# Reshaping a nanobody's interface with ORF066

The nanobody in this run covered a largely helical surface of ORF066, rich in tyrosine and leucine and bordered by a loop and a short strand.

Target sequence: MTPEQTNALTLIYYYLRQEAADDYETYEHATIKKDGNVEMIEISREQHLEEAMKWAVQEIEKQFKLVPEPNKPTIERN

Starting nanobody: QVQLVESGGGLAKPGGSLRLSCVATGTVFNPLIMGWYRQAPGKDRELVAEIMVDESARYADSVKGRFTISRDDAKNAVYLQMSDLKSEDTAVYYCNIRAYLGLFTEDGEQDYWGQGTRVTVSS

The predicted pose of the binder on its target:
């Protein structure tokens, strides 16, 4: 495991450990407006944890150079 | 040796603005949480704002809507934009970085503090 991969795993582990232990109801997340200014928006803990899981997966894929499994085709049921 | 260097403090009038900056010297491994604390004379140090590696943030109730925290991981830097300053914001402001050297290592958690930058809000 490369030093970069070891550092990534360390960060992801402590990040998830911290997020699982938190009990706040709302969180603020930065967004970039069209004019380039940063705006903080407030999201629920449910939304935050969904973003936290996505962040962790993306960080694993990036740092370990994984190829995400292709999305399954959407099946229309009309 | 990691050292956090704050800047941007000074004298402001009520309703004014200041932008605090904090930059780490040396190598900071795996900075998880960056934050700003403040200490007014005769009071305990209190959290002002903190920002997680995913850029989610938390603020003390007294500063919500007036202060904005941000981070730049490429520079190991954290910033505090302060607006609508009040006399109650007068304090020494300290930056903090919580970092992790590695998994399951002795003394893996590192808690870095700056020396502080003074903010005075007076008419």
């Amino acid at each position: 495991m490369t030093p970069e991969q070891t550092n990534a795993l360390t960060l992801i582990y402590y990040y998830l450990r911290q997020e699982a232990a938190d009990d706040y109801e709302t969180y603020e997340h930065a967004t970039i407006k069209k004019d380039g200014n940063v705006e903080m928006i407030e999201i629920s803990r449910e939304q935050h944890l969904e973003e936290a899981m996505k962040w962790a997966v993306q960080e694993i894929e990036k740092q370990f150079k994984l190829v995400p499994e292709p999305n399954k085709p959407t099946i229309e049921r009309n | 040796q990691v050292q956090l260097v704050e800047s941007g403090g000074g004298l402001a009038k009520p309703g004014g603005s200041l932008r605090l900056s904090c930059v780490a010297t040396g190598t900071v491994f795996n900075p998880l949480i960056m934050g700003w604390y403040r200490q007014a004379p005769g009071k305990d140090r209190e959290l002002v704002a903190e920002i997680m590696v995913d850029e989610s943030a938390r603020y003390a109730d007294s500063v919500k809507g007036r202060f904005t925290i941000s981070r730049d991981d490429a520079k190991n830097a954290v910033y505090l934009q302060m607006s609508d300053l009040k006399s109650e914001d007068t304090a020494v402001y300290y930056c903090n970085i919580r970092a992790y050297l590695g998994l399951f290592t002795e003394d893996g958690e590192q808690d870095y503090w700056g020396q502080g930058t003074r903010v005075t809000v007076s008419s």

Residues are numbered sequentially along each chain, not by an antibody scheme. All structures and effects here were computed rather than measured, with each outcome reflecting how a predicted interface was rated. Every trial mutated the best design so far and was compared with it.

## Trial 1: L32->I/Y100->S

L32->I/Y100->S reduced predicted binding. In CDR1, L32 had rested against target L11, Y14 and Y15, while Y100 of CDR3 also met Y14. The variant could not be placed reliably. Altered branching or the missing ring may have spoiled this hydrophobic fit, and the starting design stayed.

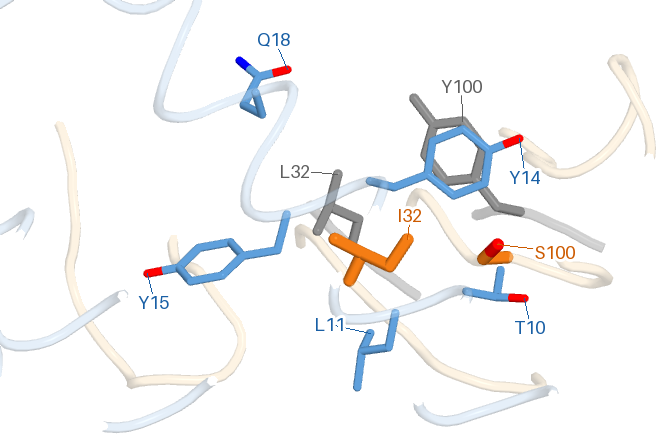
L32->I/Y100->S beside target T10, L11, Y14, Y15 and Q18, with old side chains gray, new ones orange and target residues blue. Only one of the repeated predictions is pictured each time, with dashes for its possible hydrogen bonds; only those that persist from model to model count as bonds in the text.

## Trial 2: G108->P/E109->R

G108->P/E109->R improved predicted binding and was carried forward. Neither CDR3 residue had touched the target consistently. P108 now lay against target Y14, R109 stayed free, and the binder's R98 gained a hydrogen bond to target Q18. Proline stacks well on aromatic rings and stiffens loops, though the charge reversal may also have contributed.

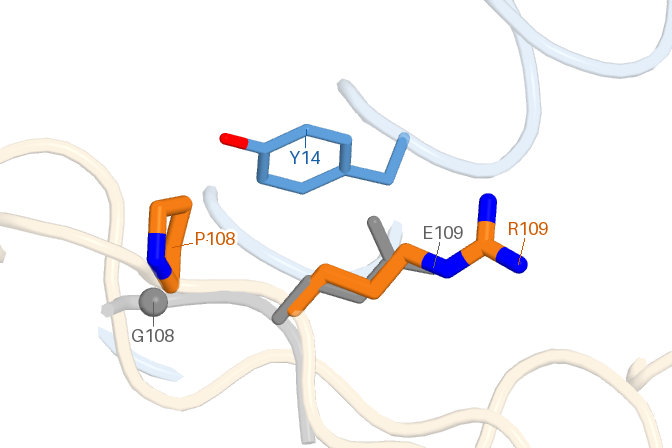
G108->P/E109->R with target Y14.

## Trial 3: S56->Y

With S56->Y in CDR2, predicted binding improved. Serine had only grazed target E19, E28, H29 and H48. Tyrosine settled against target Y27, H29 and H48 and hydrogen-bonded to the E28 backbone, apparently filling space that serine could not. Framework K64 also formed a salt bridge with target E28, while the binder's Y59 lost contact with it. The mutation was kept.

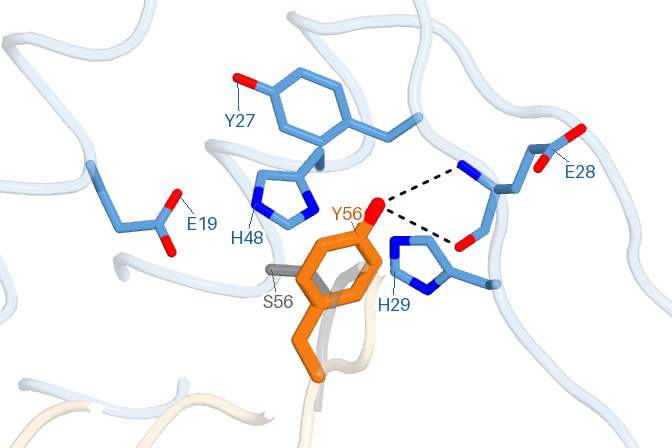
S56->Y among target E19, Y27, E28, H29 and H48.

## Trial 4: Y56->D/Y59->N

Y56->D/Y59->N sharply reduced predicted binding, leaving no dependable pose. In CDR2, Y59 had lacked a stable contact, whereas Y56 had lain against target Y27, H29 and H48. Replacing that ring with a short acid near target glutamates was the likelier cause. Both mutations were dropped.

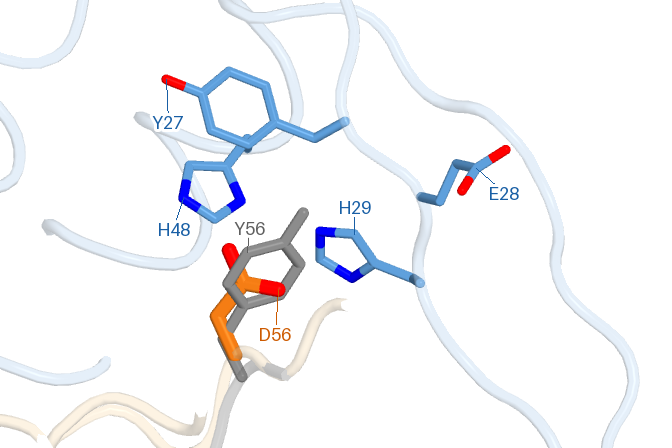
Y56->D, laid onto the earlier design's pose, with target Y27, E28, H29 and H48.

## Trial 5: Y100->I/P108->W

Predicted binding fell steeply with Y100->I/P108->W, and the pair was discarded. Both CDR3 residues had touched target Y14, the proline only lightly in this model. No trustworthy pose emerged, so a lost ring at 100 and crowding at 108 both remained possible explanations.

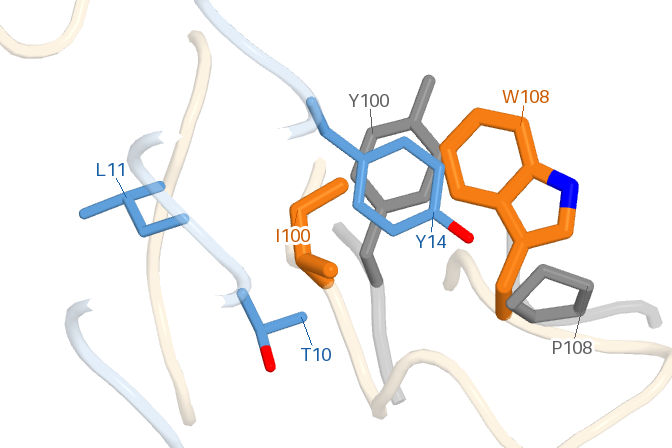
Y100->I/P108->W near target T10, L11 and Y14.

## Trial 6: N30->V/L103->F

N30->V/L103->F reduced predicted binding and was not retained. N30 in CDR1 had touched target N7, T10 and L11, but valine met only L11. In CDR3, phenylalanine preserved leucine's contacts with target L9, T10 and Y13, while the binder's I33 lost target Q18. The thinner CDR1 contact may explain the decline, although a poorer fit at 103 could too.

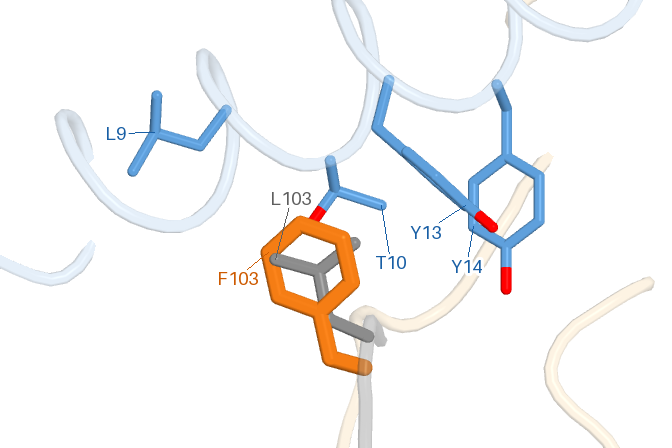
L103->F with target L9, T10, Y13 and Y14.

## Trial 7: Y59->H

Y59->H left predicted binding essentially unchanged. Neither ring at this CDR2 position held a lasting contact with the target, which probably explains the tolerance. Tyrosine stayed.

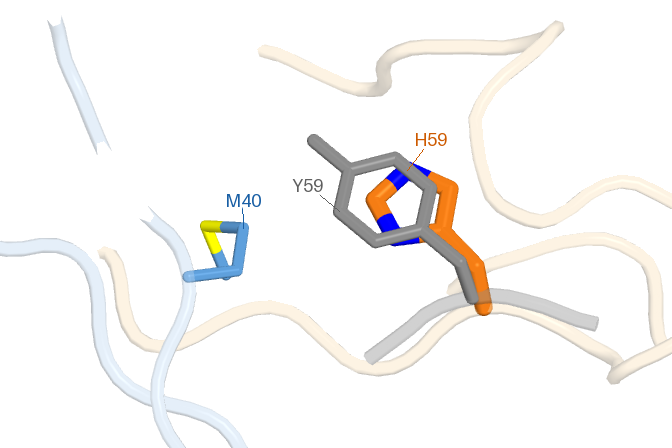
Y59->H near target M40.

## Trial 8: G102->S/T105->V

After G102->S/T105->V in CDR3, predicted binding improved, and both mutations were adopted. Glycine had brushed target T10 and Y14, serine brushed T6 and T10, and position 105 stayed out of contact.

The gains lay elsewhere. The backbone of binder L103 hydrogen-bonded to target T10, its residue also reached Y14, and binder R58 bonded to the target's T26 backbone. Binder K64 lost its packing against target E28. The pair may have favored a better-fitting loop shape.

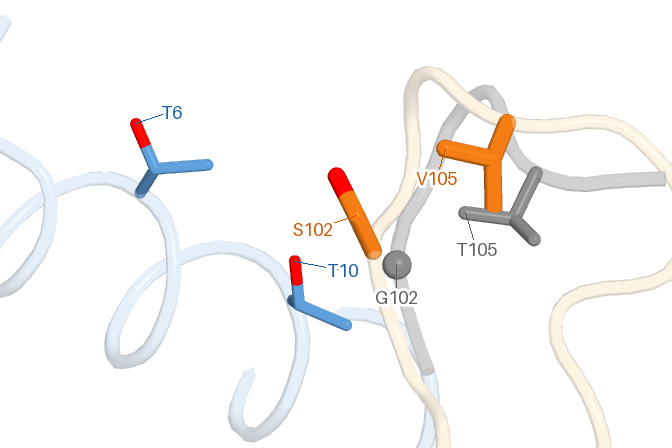
G102->S/T105->V beside target T6 and T10.

## Trial 9: R58->F

R58->F in CDR2 reduced predicted binding. Arginine had lain along target Y24 and hydrogen-bonded to the T26 backbone. Phenylalanine, which cannot donate that bond, met target Y27 instead. Binder K64 regained its packing on target E28, but this loop seemed to prefer a long polar partner, and arginine remained.

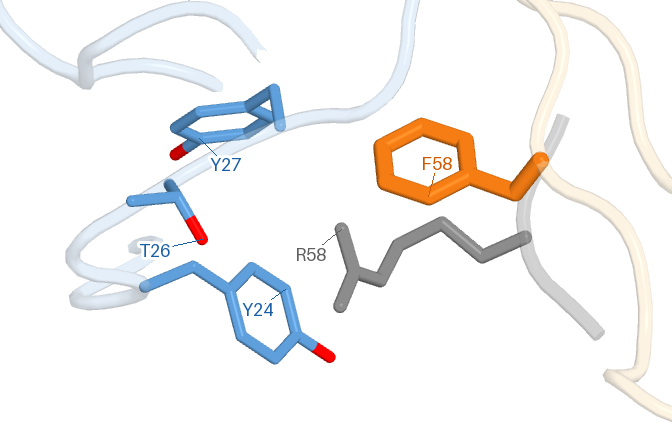
R58->F with target Y24, T26 and Y27.

## Trial 10: Y100->M/L103->E

Y100->M/L103->E greatly reduced predicted binding, with no reliable placement, and was set aside. Y100 had met target Y14, and L103 had nestled among target L9, T10, Y13 and Y14. Burying a charge there would probably be costly, but this CDR3 pair also removed the ring at 100.

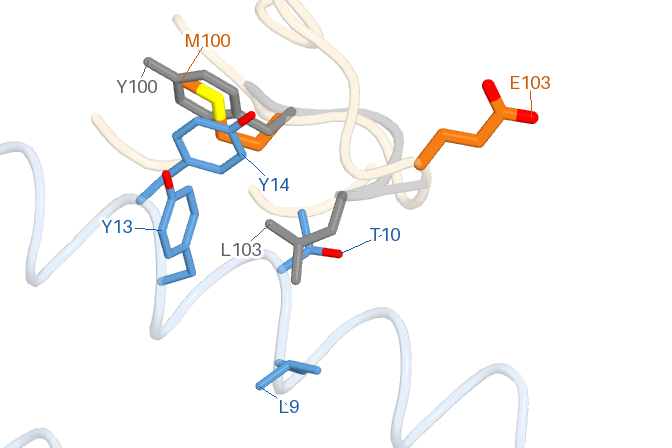
Y100->M/L103->E, laid onto the earlier design's pose, with target L9, T10, Y13 and Y14.

## Trial 11: I33->V/E55->G

I33->V/E55->G improved predicted binding and became the best design so far. In CDR1, the smaller valine only skimmed target Q18, where isoleucine had pressed against it. Position 55 in CDR2 had no consistent contact before or after.

Elsewhere, binder N30 gained a hydrogen bond to target N7, K64 again lay against target E28, and M52 left target Q18. Binder D54 also no longer sat close to the like-charged target E19. Less repulsion from this acidic surface may have helped, though neither mutation was tried alone.

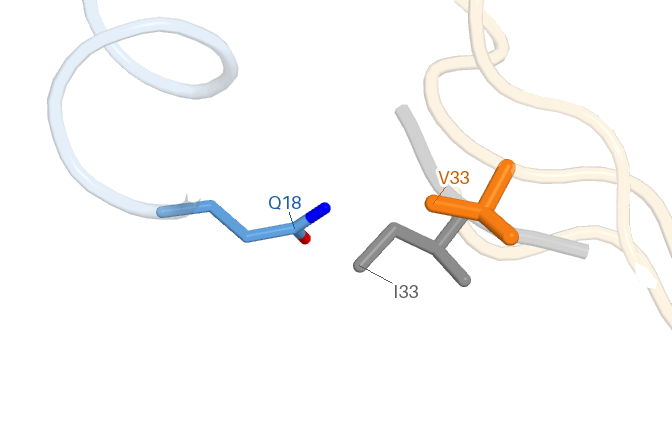
I33->V next to target Q18.

## Trial 12: L32->W/A57->G

A large drop in predicted binding followed L32->W/A57->G, so neither was kept. L32 had fitted against target L11, Y14 and Y15, while A57 in CDR2 had only just reached target E28. The variant's pose was uncertain. Tryptophan may have been too bulky for a spot shaped for leucine, or glycine may have loosened CDR2.

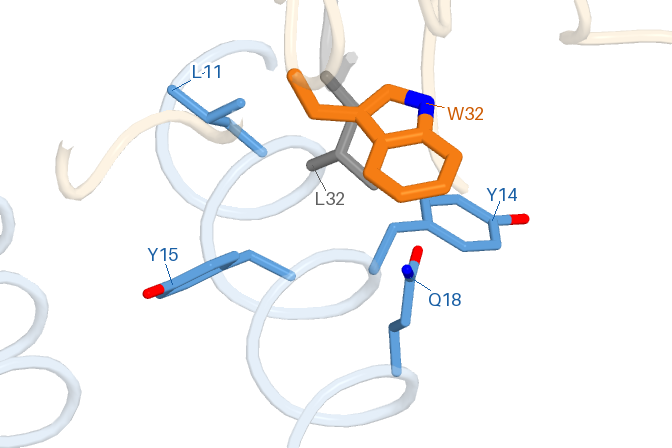
L32->W among target L11, Y14, Y15 and Q18.

## Trial 13: Y56->K/Y59->W

Y56->K/Y59->W strongly reduced predicted binding and was dropped. Lysine touched target H29 and formed a salt bridge with E51, but gave up tyrosine's H48 contact and E28 backbone bond. Tryptophan met target M40, as Y59 by then did.

Binder R58 traded its bond to target T26 for one to Y24, and binder D54 again approached target E19. The new salt bridge apparently could not offset these shifts.

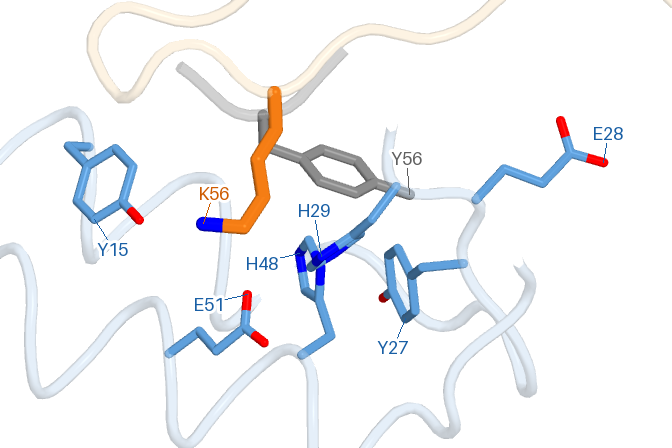
Y56->K with target Y15, Y27, E28, H29, H48 and E51.

## Trial 14: P31->I/Y56->S

Predicted binding was much reduced by P31->I/Y56->S, which was not carried forward. Both residues at CDR1 position 31 only grazed target L11. Serine at 56 hydrogen-bonded to target Y15 in place of tyrosine's contacts with E28 and H48. Binder A57 gained a backbone bond to target E28, and R58 shifted from target T26 toward Y24 and Y27. Trial 3 implicated the lost tyrosine, though removing proline may have added to the cost.

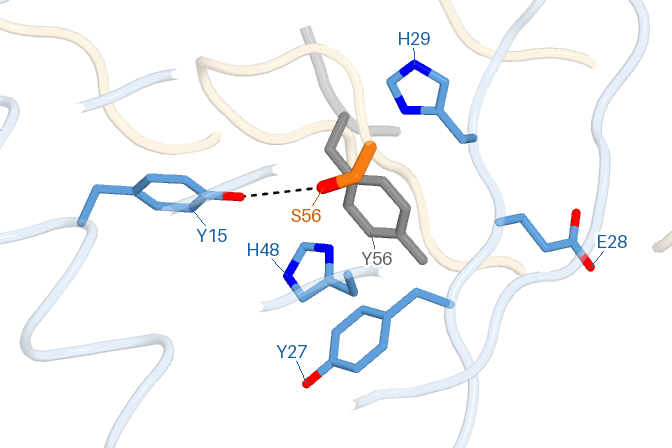
Y56->S with target Y15, Y27, E28, H29 and H48.

## Trial 15: N30->S/Y59->F

N30->S/Y59->F made no clear difference to predicted binding. Like asparagine, serine hydrogen-bonded to target N7 and touched T10 and L11. Phenylalanine kept target M40 and added E28. Binder G55 gained a backbone bond to target A30, while Y56 and R58 lost their bonds to the target's backbone. Gains and losses seemed to cancel, and the best design so far stayed.

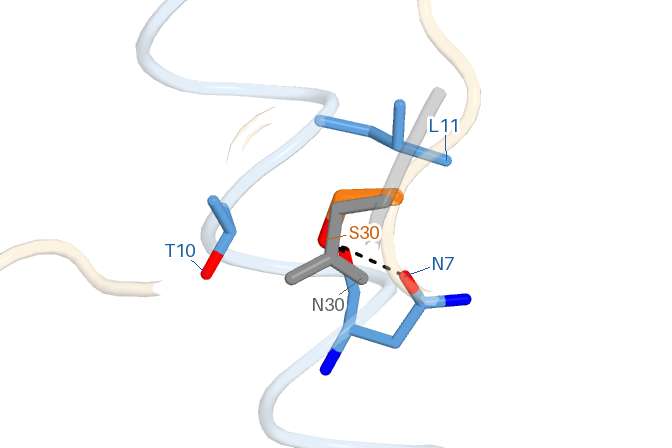
N30->S beside target N7, T10 and L11.

## Trial 16: Y56->W/L103->Y

Y56->W/L103->Y reduced predicted binding and was not adopted. Tryptophan retained the contacts with target E28 and H48 and added Y27 and H29. Tyrosine at 103 kept target L9 and T10 but exchanged Y13 for M1. Binder F104 lost target M1, and R58 lost target Y24 and T26. The larger rings may have displaced their neighbors.

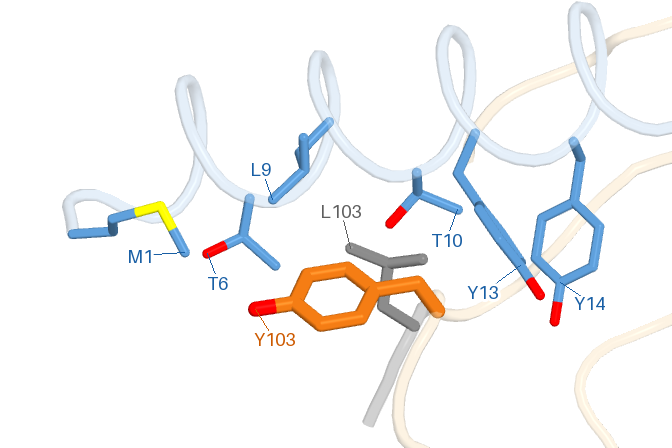
L103->Y with target M1, T6, L9, T10, Y13 and Y14.

## The resulting design

The best design overall came from trial 11 and carried I33->V/E55->G/S56->Y/G102->S/T105->V/G108->P/E109->R. Its predicted binding was greatly improved over the start, with a confidently modelled interface.

Final nanobody: QVQLVESGGGLAKPGGSLRLSCVATGTVFNPLVMGWYRQAPGKDRELVAEIMVDGYARYADSVKGRFTISRDDAKNAVYLQMSDLKSEDTAVYYCNIRAYLSLFVEDPRQDYWGQGTRVTVSS

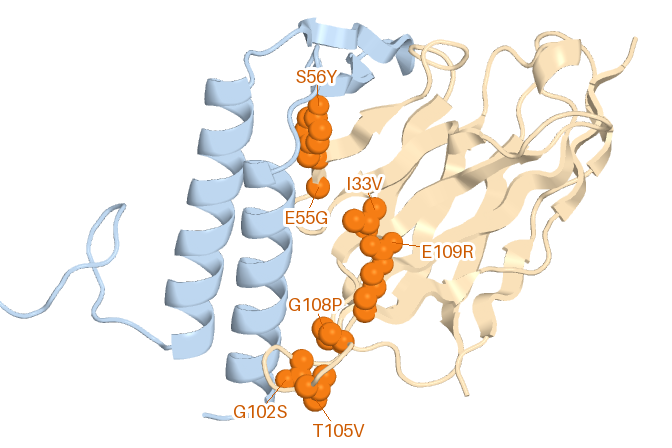
The whole final complex, with the target pale blue, the binder pale orange and side chains that differ from the start as orange spheres.

## What this target wants from a binder

The predictions favored hydrophobic and aromatic cover for the target's first helix. Binder L32, M52 and V53 gathered around target Y15, with D54 hydrogen-bonding to it. Binder Y100 and P108 met target Y14, L103 lay against L9, T10 and Y13, and F104 covered M1 and T6.

Along the target's loop and strand, the models preferred tyrosine at binder position 56 and arginine at 58, both bonding to the target's backbone, with K64 paired to target E28. Binder R98 bonded to target Q18. A small polar residue suited position 30, facing target N7, and position 59 tolerated histidine or phenylalanine.

The predictions argued against small or charged residues at 56, phenylalanine at 58, and possibly acids near target E19. Every variant that replaced L32, Y100 or L103 also fared worse, but each carried a second mutation, so the case for preserving each one is less certain.